The surface covered here is a patch of helix and loop on the FtsK gamma domain-containing protein from Pseudomonas, where basic side chains stand beside small and greasy ones. FtsK is a bacterial DNA translocase whose gamma domain recognizes specific DNA sequences. The binder is an antibody Fv, a heavy-chain and a light-chain variable domain. The structures and binding changes described here are a computational model's predictions, not observations.

Target sequence: MNPESVTHWMPRPADPAKQDPVDPLYREAVAAVVQTQRASVAFLQRFLGIGYNRAARIIEAMERDRIVSGMNRDGARAVLMLEVPHA

Starting design, heavy chain then light chain: VH: EVQLVESGPALVKPTQTLTLTCSFSGFSVSTSGMEISWIRQPPGKALEWLALILLNPNLQYITYSSSLKTRLTISKDTSKSQVVLTMTNMDPVDTATYYCARVIEENNTDILFVDLWGRGTLVTVSS VL: QPVLTQPPSASGTPGQRVTISCSGSSSNFGDYYISWYQQVPGTAPKLLIYGNNKRPSGVPDRFSGSKSATSASLAISGLQSEDEADYYCAAVDTYPGFAGVFGGGTKLTVL

Residues are numbered sequentially along each chain as shown. The covered patch runs along the target's helical stretches Ala32 to Thr36 and Val41 to Phe47, with the loop Gln37 to Ser40 between them and further loop residues around Gly49 and Ala76. Arg38 and Arg46 supply positive charge; Ala32, Ala42 and Phe47 offer nonpolar surface. In the starting design, heavy-chain Glu35 forms salt bridges with both arginines and heavy-chain Glu105 forms one with Arg38. Heavy-chain Leu59 and Tyr61 cover Phe47, while the light chain contributes only light packing through Thr94 and Pro96.

The first mutant carries two CDR-H2 substitutions, heavy-chain Asn58Arg and Tyr61Arg. Predicted binding is sharply reduced, and the starting design remains the working design. Residue 58 only grazes the target's Gln35, before and after. Tyr61 packs against the target's Arg46 and Phe47; Arg61 keeps that packing and adds a hydrogen bond to the backbone of Arg46. The contacts therefore do not show the loss, but bringing two positive charges toward a surface that already holds Arg46 probably carries an electrostatic cost.

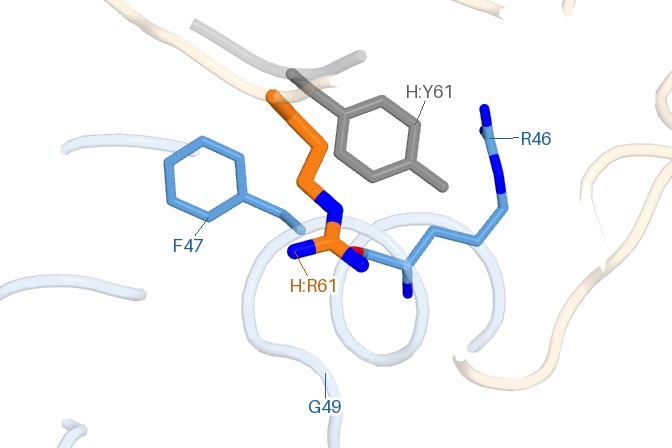
Heavy-chain Tyr61Arg near the target's Arg46, Phe47 and Gly49, with the old side chain gray, the new one orange and the target's residues blue. Dashes in these pictures mark polar contacts in a single prediction; the description keeps to bonds found in a majority of the models.

The next mutant combines heavy-chain Glu35Gln in CDR-H1 with Asn108Val and Asp110Val in CDR-H3. It is expected to be a much weaker binder, so the working design stands. Before the change, Glu35 bridges the target's Arg38 and Arg46, Asn108 hydrogen-bonds to the backbone of Ala39 and Arg77, and Asp110 does the same at Val41 and Ala42. Afterward the model finds no reliable placement, leaving no new contacts to compare. Swapping a charge and two polar side chains for neutral or greasy ones plausibly removes much of what holds this region, though the three shares cannot be separated.

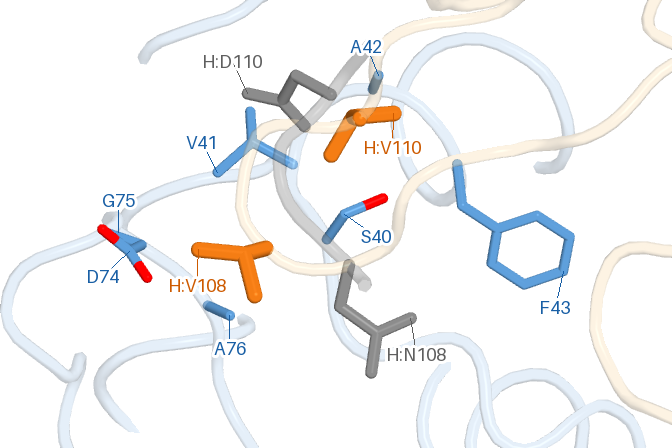
Heavy-chain Asn108Val and Asp110Val, laid onto the earlier design's pose, near the target's Ser40, Val41, Ala42, Phe43, Asp74, Gly75 and Ala76.

Heavy-chain Gln60Thr, Tyr61Ala and Asn108Asp make up another mutant, and this one is predicted to destabilize the complex. None of the three is kept. Position 60 touches the target's Phe47 only lightly in either form. Ala61 still packs on Phe47 and gains a hydrogen bond from its own backbone to Arg46, but loses the packing on Arg46. Asp108 keeps only packing on the target's Arg77, giving up Arg38, Ala39 and both hydrogen bonds to the target's backbone. The smaller side chain at 61 and the lost hydrogen bonds at 108 are both likely contributors.

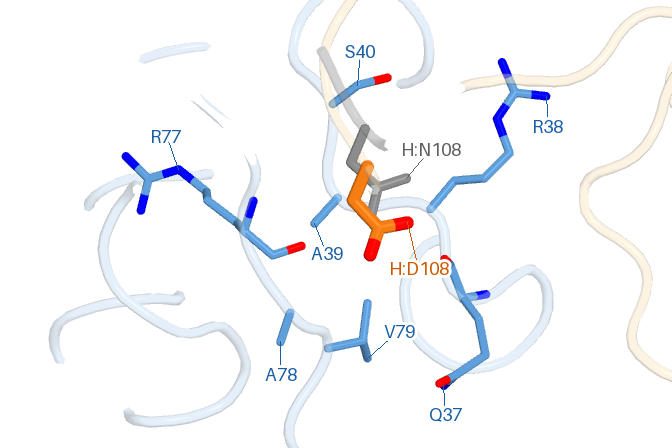
Heavy-chain Asn108Asp near the target's Gln37, Arg38, Ala39, Ser40, Arg77, Ala78 and Val79.

Two CDR-H2 substitutions come next, heavy-chain Leu54Glu and Tyr61Phe. Predicted binding is reduced, and the working design is unchanged. Leu54 makes only slight contact at the start, whereas Glu54 forms a salt bridge with the target's Arg38. Phe61 holds on to Arg46 and Phe47 and reaches Phe43 as well. Against these gains, heavy-chain Gly33 loses its backbone hydrogen bond to Arg38, and Asn56 loses its hydrogen bond to the backbone of Gln35 and its packing on Thr36. A new salt bridge is evidently not enough by itself; the losses nearby may outweigh it.

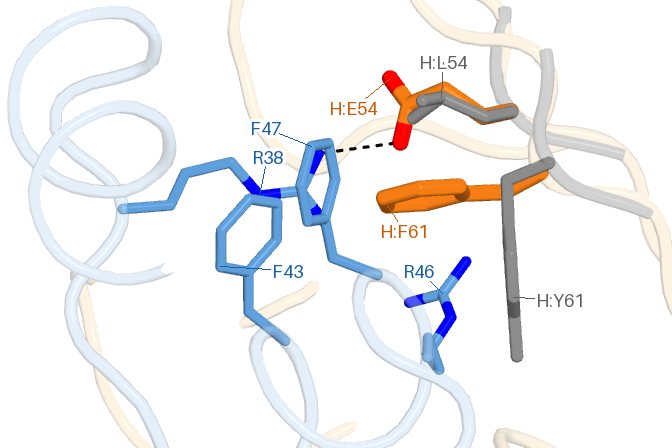
Heavy-chain Tyr61Phe and Leu54Glu near the target's Arg38, Phe43, Arg46 and Phe47, with the old binder laid onto the new pose.

Attention moves to CDR-L3 with light-chain Asp93Glu and Thr94Val. This mutant is expected to be a stronger binder and becomes the working design. Asp93 merely brushes the target's Arg46, and Glu93 has no steady contact at all. Thr94 packs on Ala42; Val94 packs on both Ala42 and Arg46. Neighboring light-chain Tyr95 now packs on Gly49, Ile50 and Gly51, while Pro96 gives up Gly49. Valine's nonpolar side chain probably suits the surface beside Ala42, although the two substitutions are not tested apart.

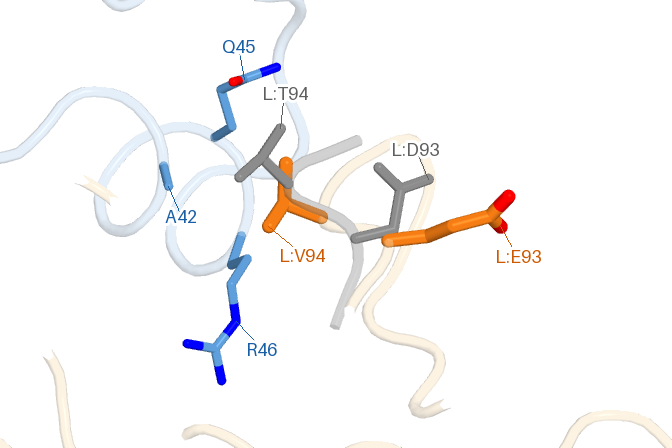
Light-chain Thr94Val and Asp93Glu near the target's Ala42, Gln45 and Arg46.

With those changes in place, a mutant adds heavy-chain Thr31His and Leu59His together with light-chain Phe98Gly. Predicted binding is reduced, and all three are dropped. His31 touches its surroundings as weakly as Thr31 does. His59 retains Leu59's packing on the target's Ala32, Gln35 and Phe47 and adds a hydrogen bond to Gln35. Light-chain Phe98 packs on Arg46, but Gly98 scarcely reaches it. Loss of that aromatic side chain is the clearest deficit, and so a possible cause.

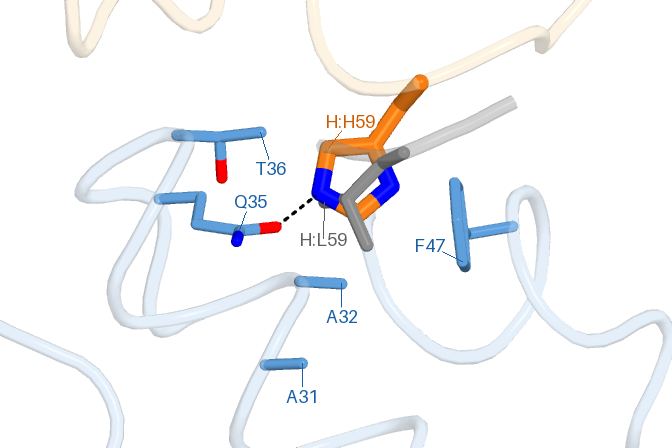
Heavy-chain Leu59His near the target's Ala31, Ala32, Gln35, Thr36 and Phe47.

The following mutant carries heavy-chain Gln60Glu, Ile111Val and Leu112Asp. It is predicted to stabilize the complex, and it replaces the working design. Residue 60 still only skims the target's Phe47, and residue 111 makes no steady contact in either form. The visible change is in CDR-H3: Leu112 packs on Arg46, while Asp112 forms salt bridges with both Arg38 and Arg46. Heavy-chain Tyr61 also gains a hydrogen bond to the backbone of Arg46, though Asp110 loses one to Ser40. An acid facing two arginines is a sensible explanation, with the other two substitutions' shares unknown.

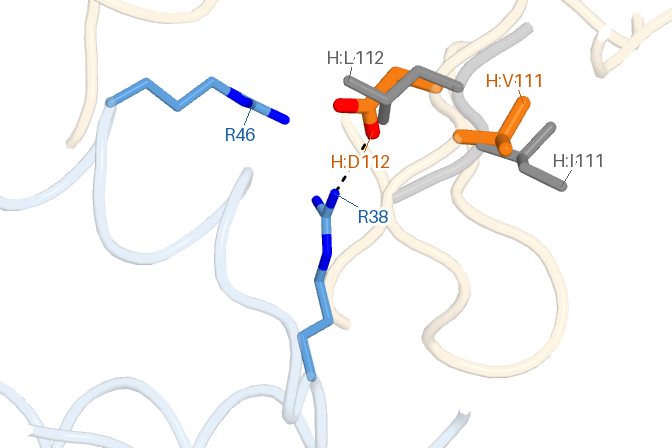
Heavy-chain Leu112Asp and Ile111Val near the target's Arg38 and Arg46.

Heavy-chain Gly33Glu and Leu59Asn are then tried together. Predicted binding falls steeply, and the working design is retained. Gly33 hydrogen-bonds through its backbone to the target's Thr36 and Arg38; Leu59 packs on Gln35 and Phe47. The mutant has no dependable modelled pose, so the fate of these contacts is unknown. A large side chain in place of glycine may not fit so close to the target, and polar asparagine is a poorer partner than leucine for Phe47.

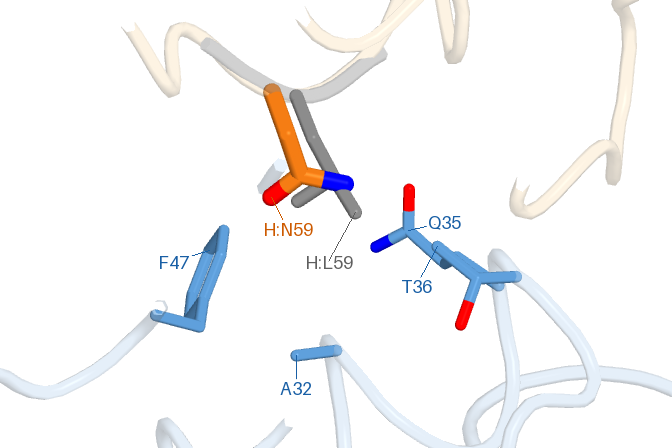
Heavy-chain Leu59Asn, laid onto the earlier design's pose, near the target's Ala32, Gln35, Thr36 and Phe47.

Heavy-chain Leu54Arg and Glu105Lys form the next pair. The mutant is expected to be a far weaker binder, and neither substitution is carried forward. Leu54 packs on the target's Thr36. Glu105 forms a salt bridge with Arg38, packs against it, and hydrogen-bonds to Ser40. Once again the model cannot place the altered binder with confidence. Lysine reverses the charge opposite Arg38, so attraction likely turns to repulsion, and Arg54 adds further positive charge.

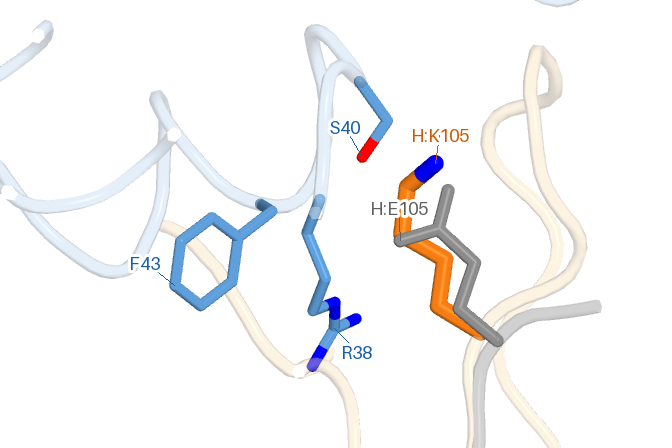
Heavy-chain Glu105Lys, laid onto the earlier design's pose, near the target's Arg38, Ser40 and Phe43.

A mutant with heavy-chain Glu35Tyr and light-chain Pro96Leu follows. It is predicted to destabilize the complex severely, leaving the working design as it was. Glu35 holds salt bridges with the target's Arg38 and Arg46, whereas Pro96 has only faint contact with Gln45, Arg46 and Gly49. No trustworthy pose emerges to show what replaces them. Tyrosine carries no negative charge to offer the arginines, which is a likely part of the loss; the effect of Leu96 remains unclear.

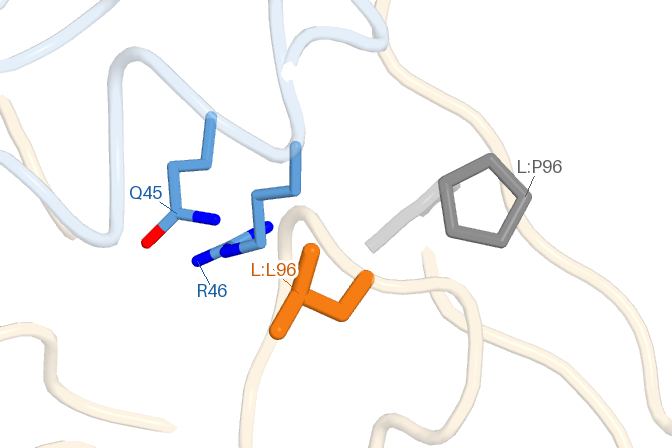
Light-chain Pro96Leu, laid onto the earlier design's pose, near the target's Gln45 and Arg46.

Heavy-chain Thr31Gln is paired with light-chain Gly100Leu. Predicted binding is improved, and this mutant becomes the working design. Thr31 makes only loose contact with the target's Gln35, Thr36 and Gln37, while Gln31 forms a hydrogen bond to the backbone of Leu82. Light-chain residue 100 has no steady target contact before or after, and light-chain Val94 loses its packing on Arg46. Glutamine's longer polar side chain offers a reasonable account of the gain, but an indirect effect of Leu100 cannot be excluded.

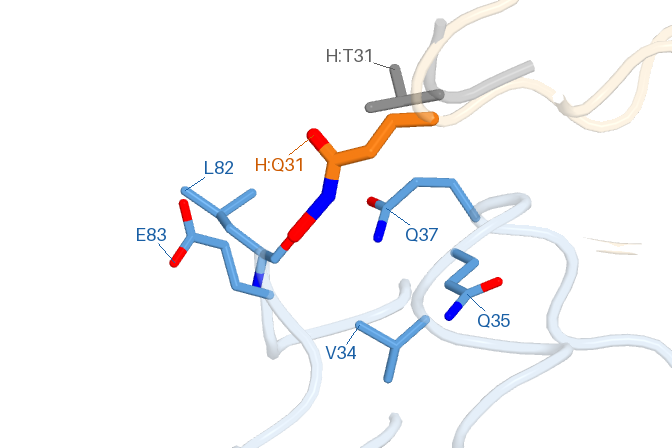
Heavy-chain Thr31Gln near the target's Val34, Gln35, Gln37, Leu82 and Glu83.

Position 61 returns in a mutant with heavy-chain Tyr61Val and light-chain Gly97Gln. Predicted binding is reduced, and the working design does not change. Tyr61 packs on the target's Arg46 and Phe47 and hydrogen-bonds to the backbone of Arg46; Val61 keeps only Phe47. Light-chain Gly97 loses its slight contact with Arg46 on becoming Gln97. Heavy-chain Asp112 also loses its salt bridge with Arg46, while Gln31 shifts its hydrogen bond to the backbone of Val34. Valine, smaller and without a polar group, probably cannot do tyrosine's work beside Arg46.

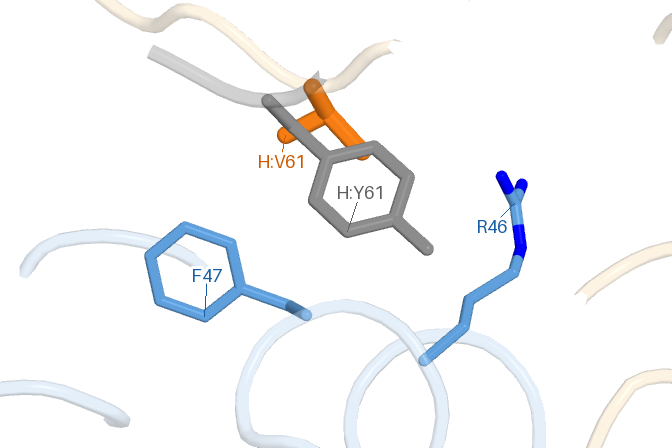
Heavy-chain Tyr61Val near the target's Arg46 and Phe47.

Heavy-chain Glu35Ile, Asn107Phe and Asn108Gln are introduced together. The mutant is expected to bind much more weakly, and all three are discarded. Glu35 again supplies salt bridges to the target's Arg38 and Arg46, Asn107 barely meets Ala76, and Asn108 packs on Arg38 and Ala39 while hydrogen-bonding to the backbone of Ala39 and Arg77. The modelled placement is too uncertain to read new contacts from. Losing the acid at 35 is a plausible cause, but Phe107 and Gln108 may matter too.

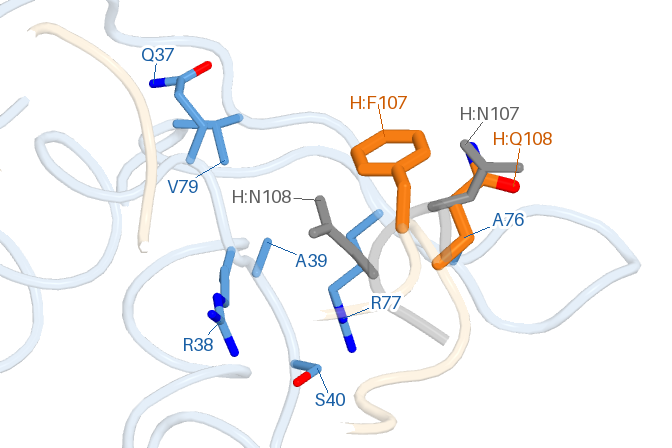
Heavy-chain Asn108Gln and Asn107Phe near the target's Gln37, Arg38, Ala39, Ser40, Ala76, Arg77 and Val79.

Two neighboring CDR-H1 substitutions, heavy-chain Ser32His and Gly33Leu, make the next mutant. It is predicted to destabilize the complex, and the working design holds. Ser32 and Gly33 make backbone-to-backbone hydrogen bonds with the target's Gln35 and Thr36, and Gly33's backbone also bonds to Arg38. His32 has just a weak touch on Gln37, and Leu33 merely packs on Thr36. Heavy-chain Gln31 loses its hydrogen bond to Leu82 as well. The bulkier side chains probably disturb the close backbone pairing.

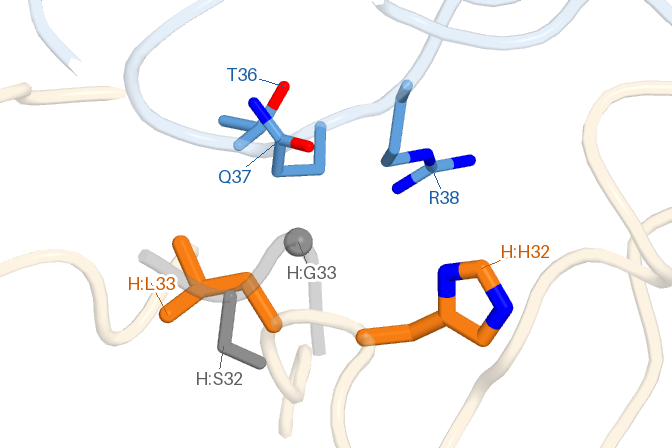
Heavy-chain Gly33Leu and Ser32His near the target's Thr36, Gln37 and Arg38.

Heavy-chain Leu59Phe, Asp110Phe and Asp112Tyr put three aromatic side chains into one mutant. Predicted binding is reduced, and the working design stays in place. Phe59 keeps all of Leu59's packing and adds the target's Thr36. Phe110 packs on Val41, Ala42 and Tyr52 but loses Asp110's hydrogen bonds to the backbone of Val41 and Ala42. Tyr112 packs on Ala42 and Arg46 and hydrogen-bonds to Arg46, yet the salt bridges from Asp112 to Arg38 and Arg46 are gone. Wider packing seems not to repay the lost charge and polar contacts.

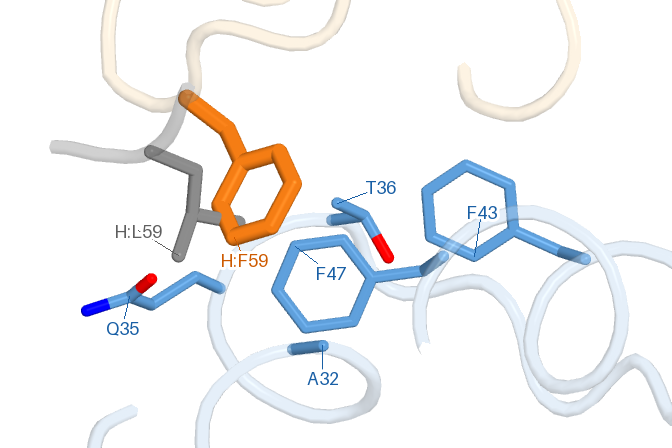
Heavy-chain Leu59Phe near the target's Ala32, Gln35, Thr36, Phe43 and Phe47.

The best design overall is therefore the mutant that introduced heavy-chain Gln31 and light-chain Leu100, built on the two earlier improvements. It is predicted to bind far more strongly than the starting design, and its modelled interface is confident.

Best design, heavy chain then light chain: VH: EVQLVESGPALVKPTQTLTLTCSFSGFSVSQSGMEISWIRQPPGKALEWLALILLNPNLEYITYSSSLKTRLTISKDTSKSQVVLTMTNMDPVDTATYYCARVIEENNTDVDFVDLWGRGTLVTVSS VL: QPVLTQPPSASGTPGQRVTISCSGSSSNFGDYYISWYQQVPGTAPKLLIYGNNKRPSGVPDRFSGSKSATSASLAISGLQSEDEADYYCAAVEVYPGFALVFGGGTKLTVL

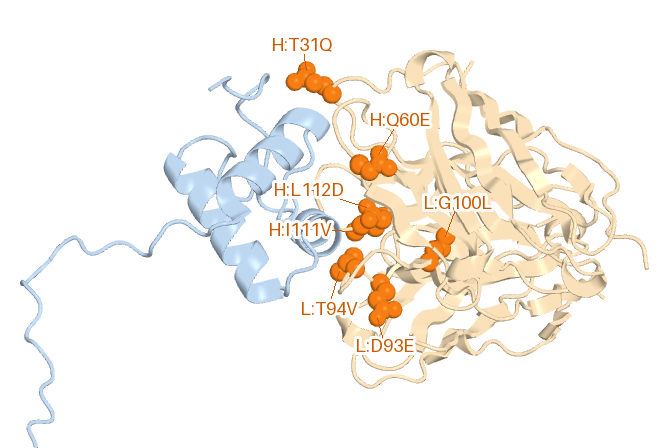
The whole final complex, with the target pale blue, the binder pale orange, and the side chains that differ from the start shown as orange spheres.

What the predictions favor on this target is, first, negative charge facing Arg38 and Arg46. Heavy-chain Glu35, Glu105 and Asp112 supply it, and every mutant that replaces one of them is predicted to bind more weakly, though always alongside other substitutions. An acid is not welcome everywhere: Glu54 reaches Arg38 in a mutant that still loses. Added positive charge is best avoided, since both mutants bringing arginine or lysine into the heavy-chain loops fall sharply.

Next come polar side chains that reach the target's backbone. Heavy-chain Asn108 and Asp110 fill this role, and no replacement tried at either appears in an improved mutant. Gln31 appears to add a similar contact at Leu82, while His31 does not. Heavy-chain Gly33 is best left small, with its backbone free to pair.

Around Phe47, the predictions favor leucine at heavy-chain 59 and tyrosine at 61. Histidine, asparagine and phenylalanine at 59, and arginine, alanine, phenylalanine and valine at 61, all occur in weakened mutants, even where packing survives. On the light chain, a small nonpolar residue at 94 suits the area near Ala42 and Arg46, with Tyr95 against Gly49 to Gly51 and Phe98 on Arg46. Because no substitution is tested alone, each of these preferences remains a well-supported guess, not an isolated effect.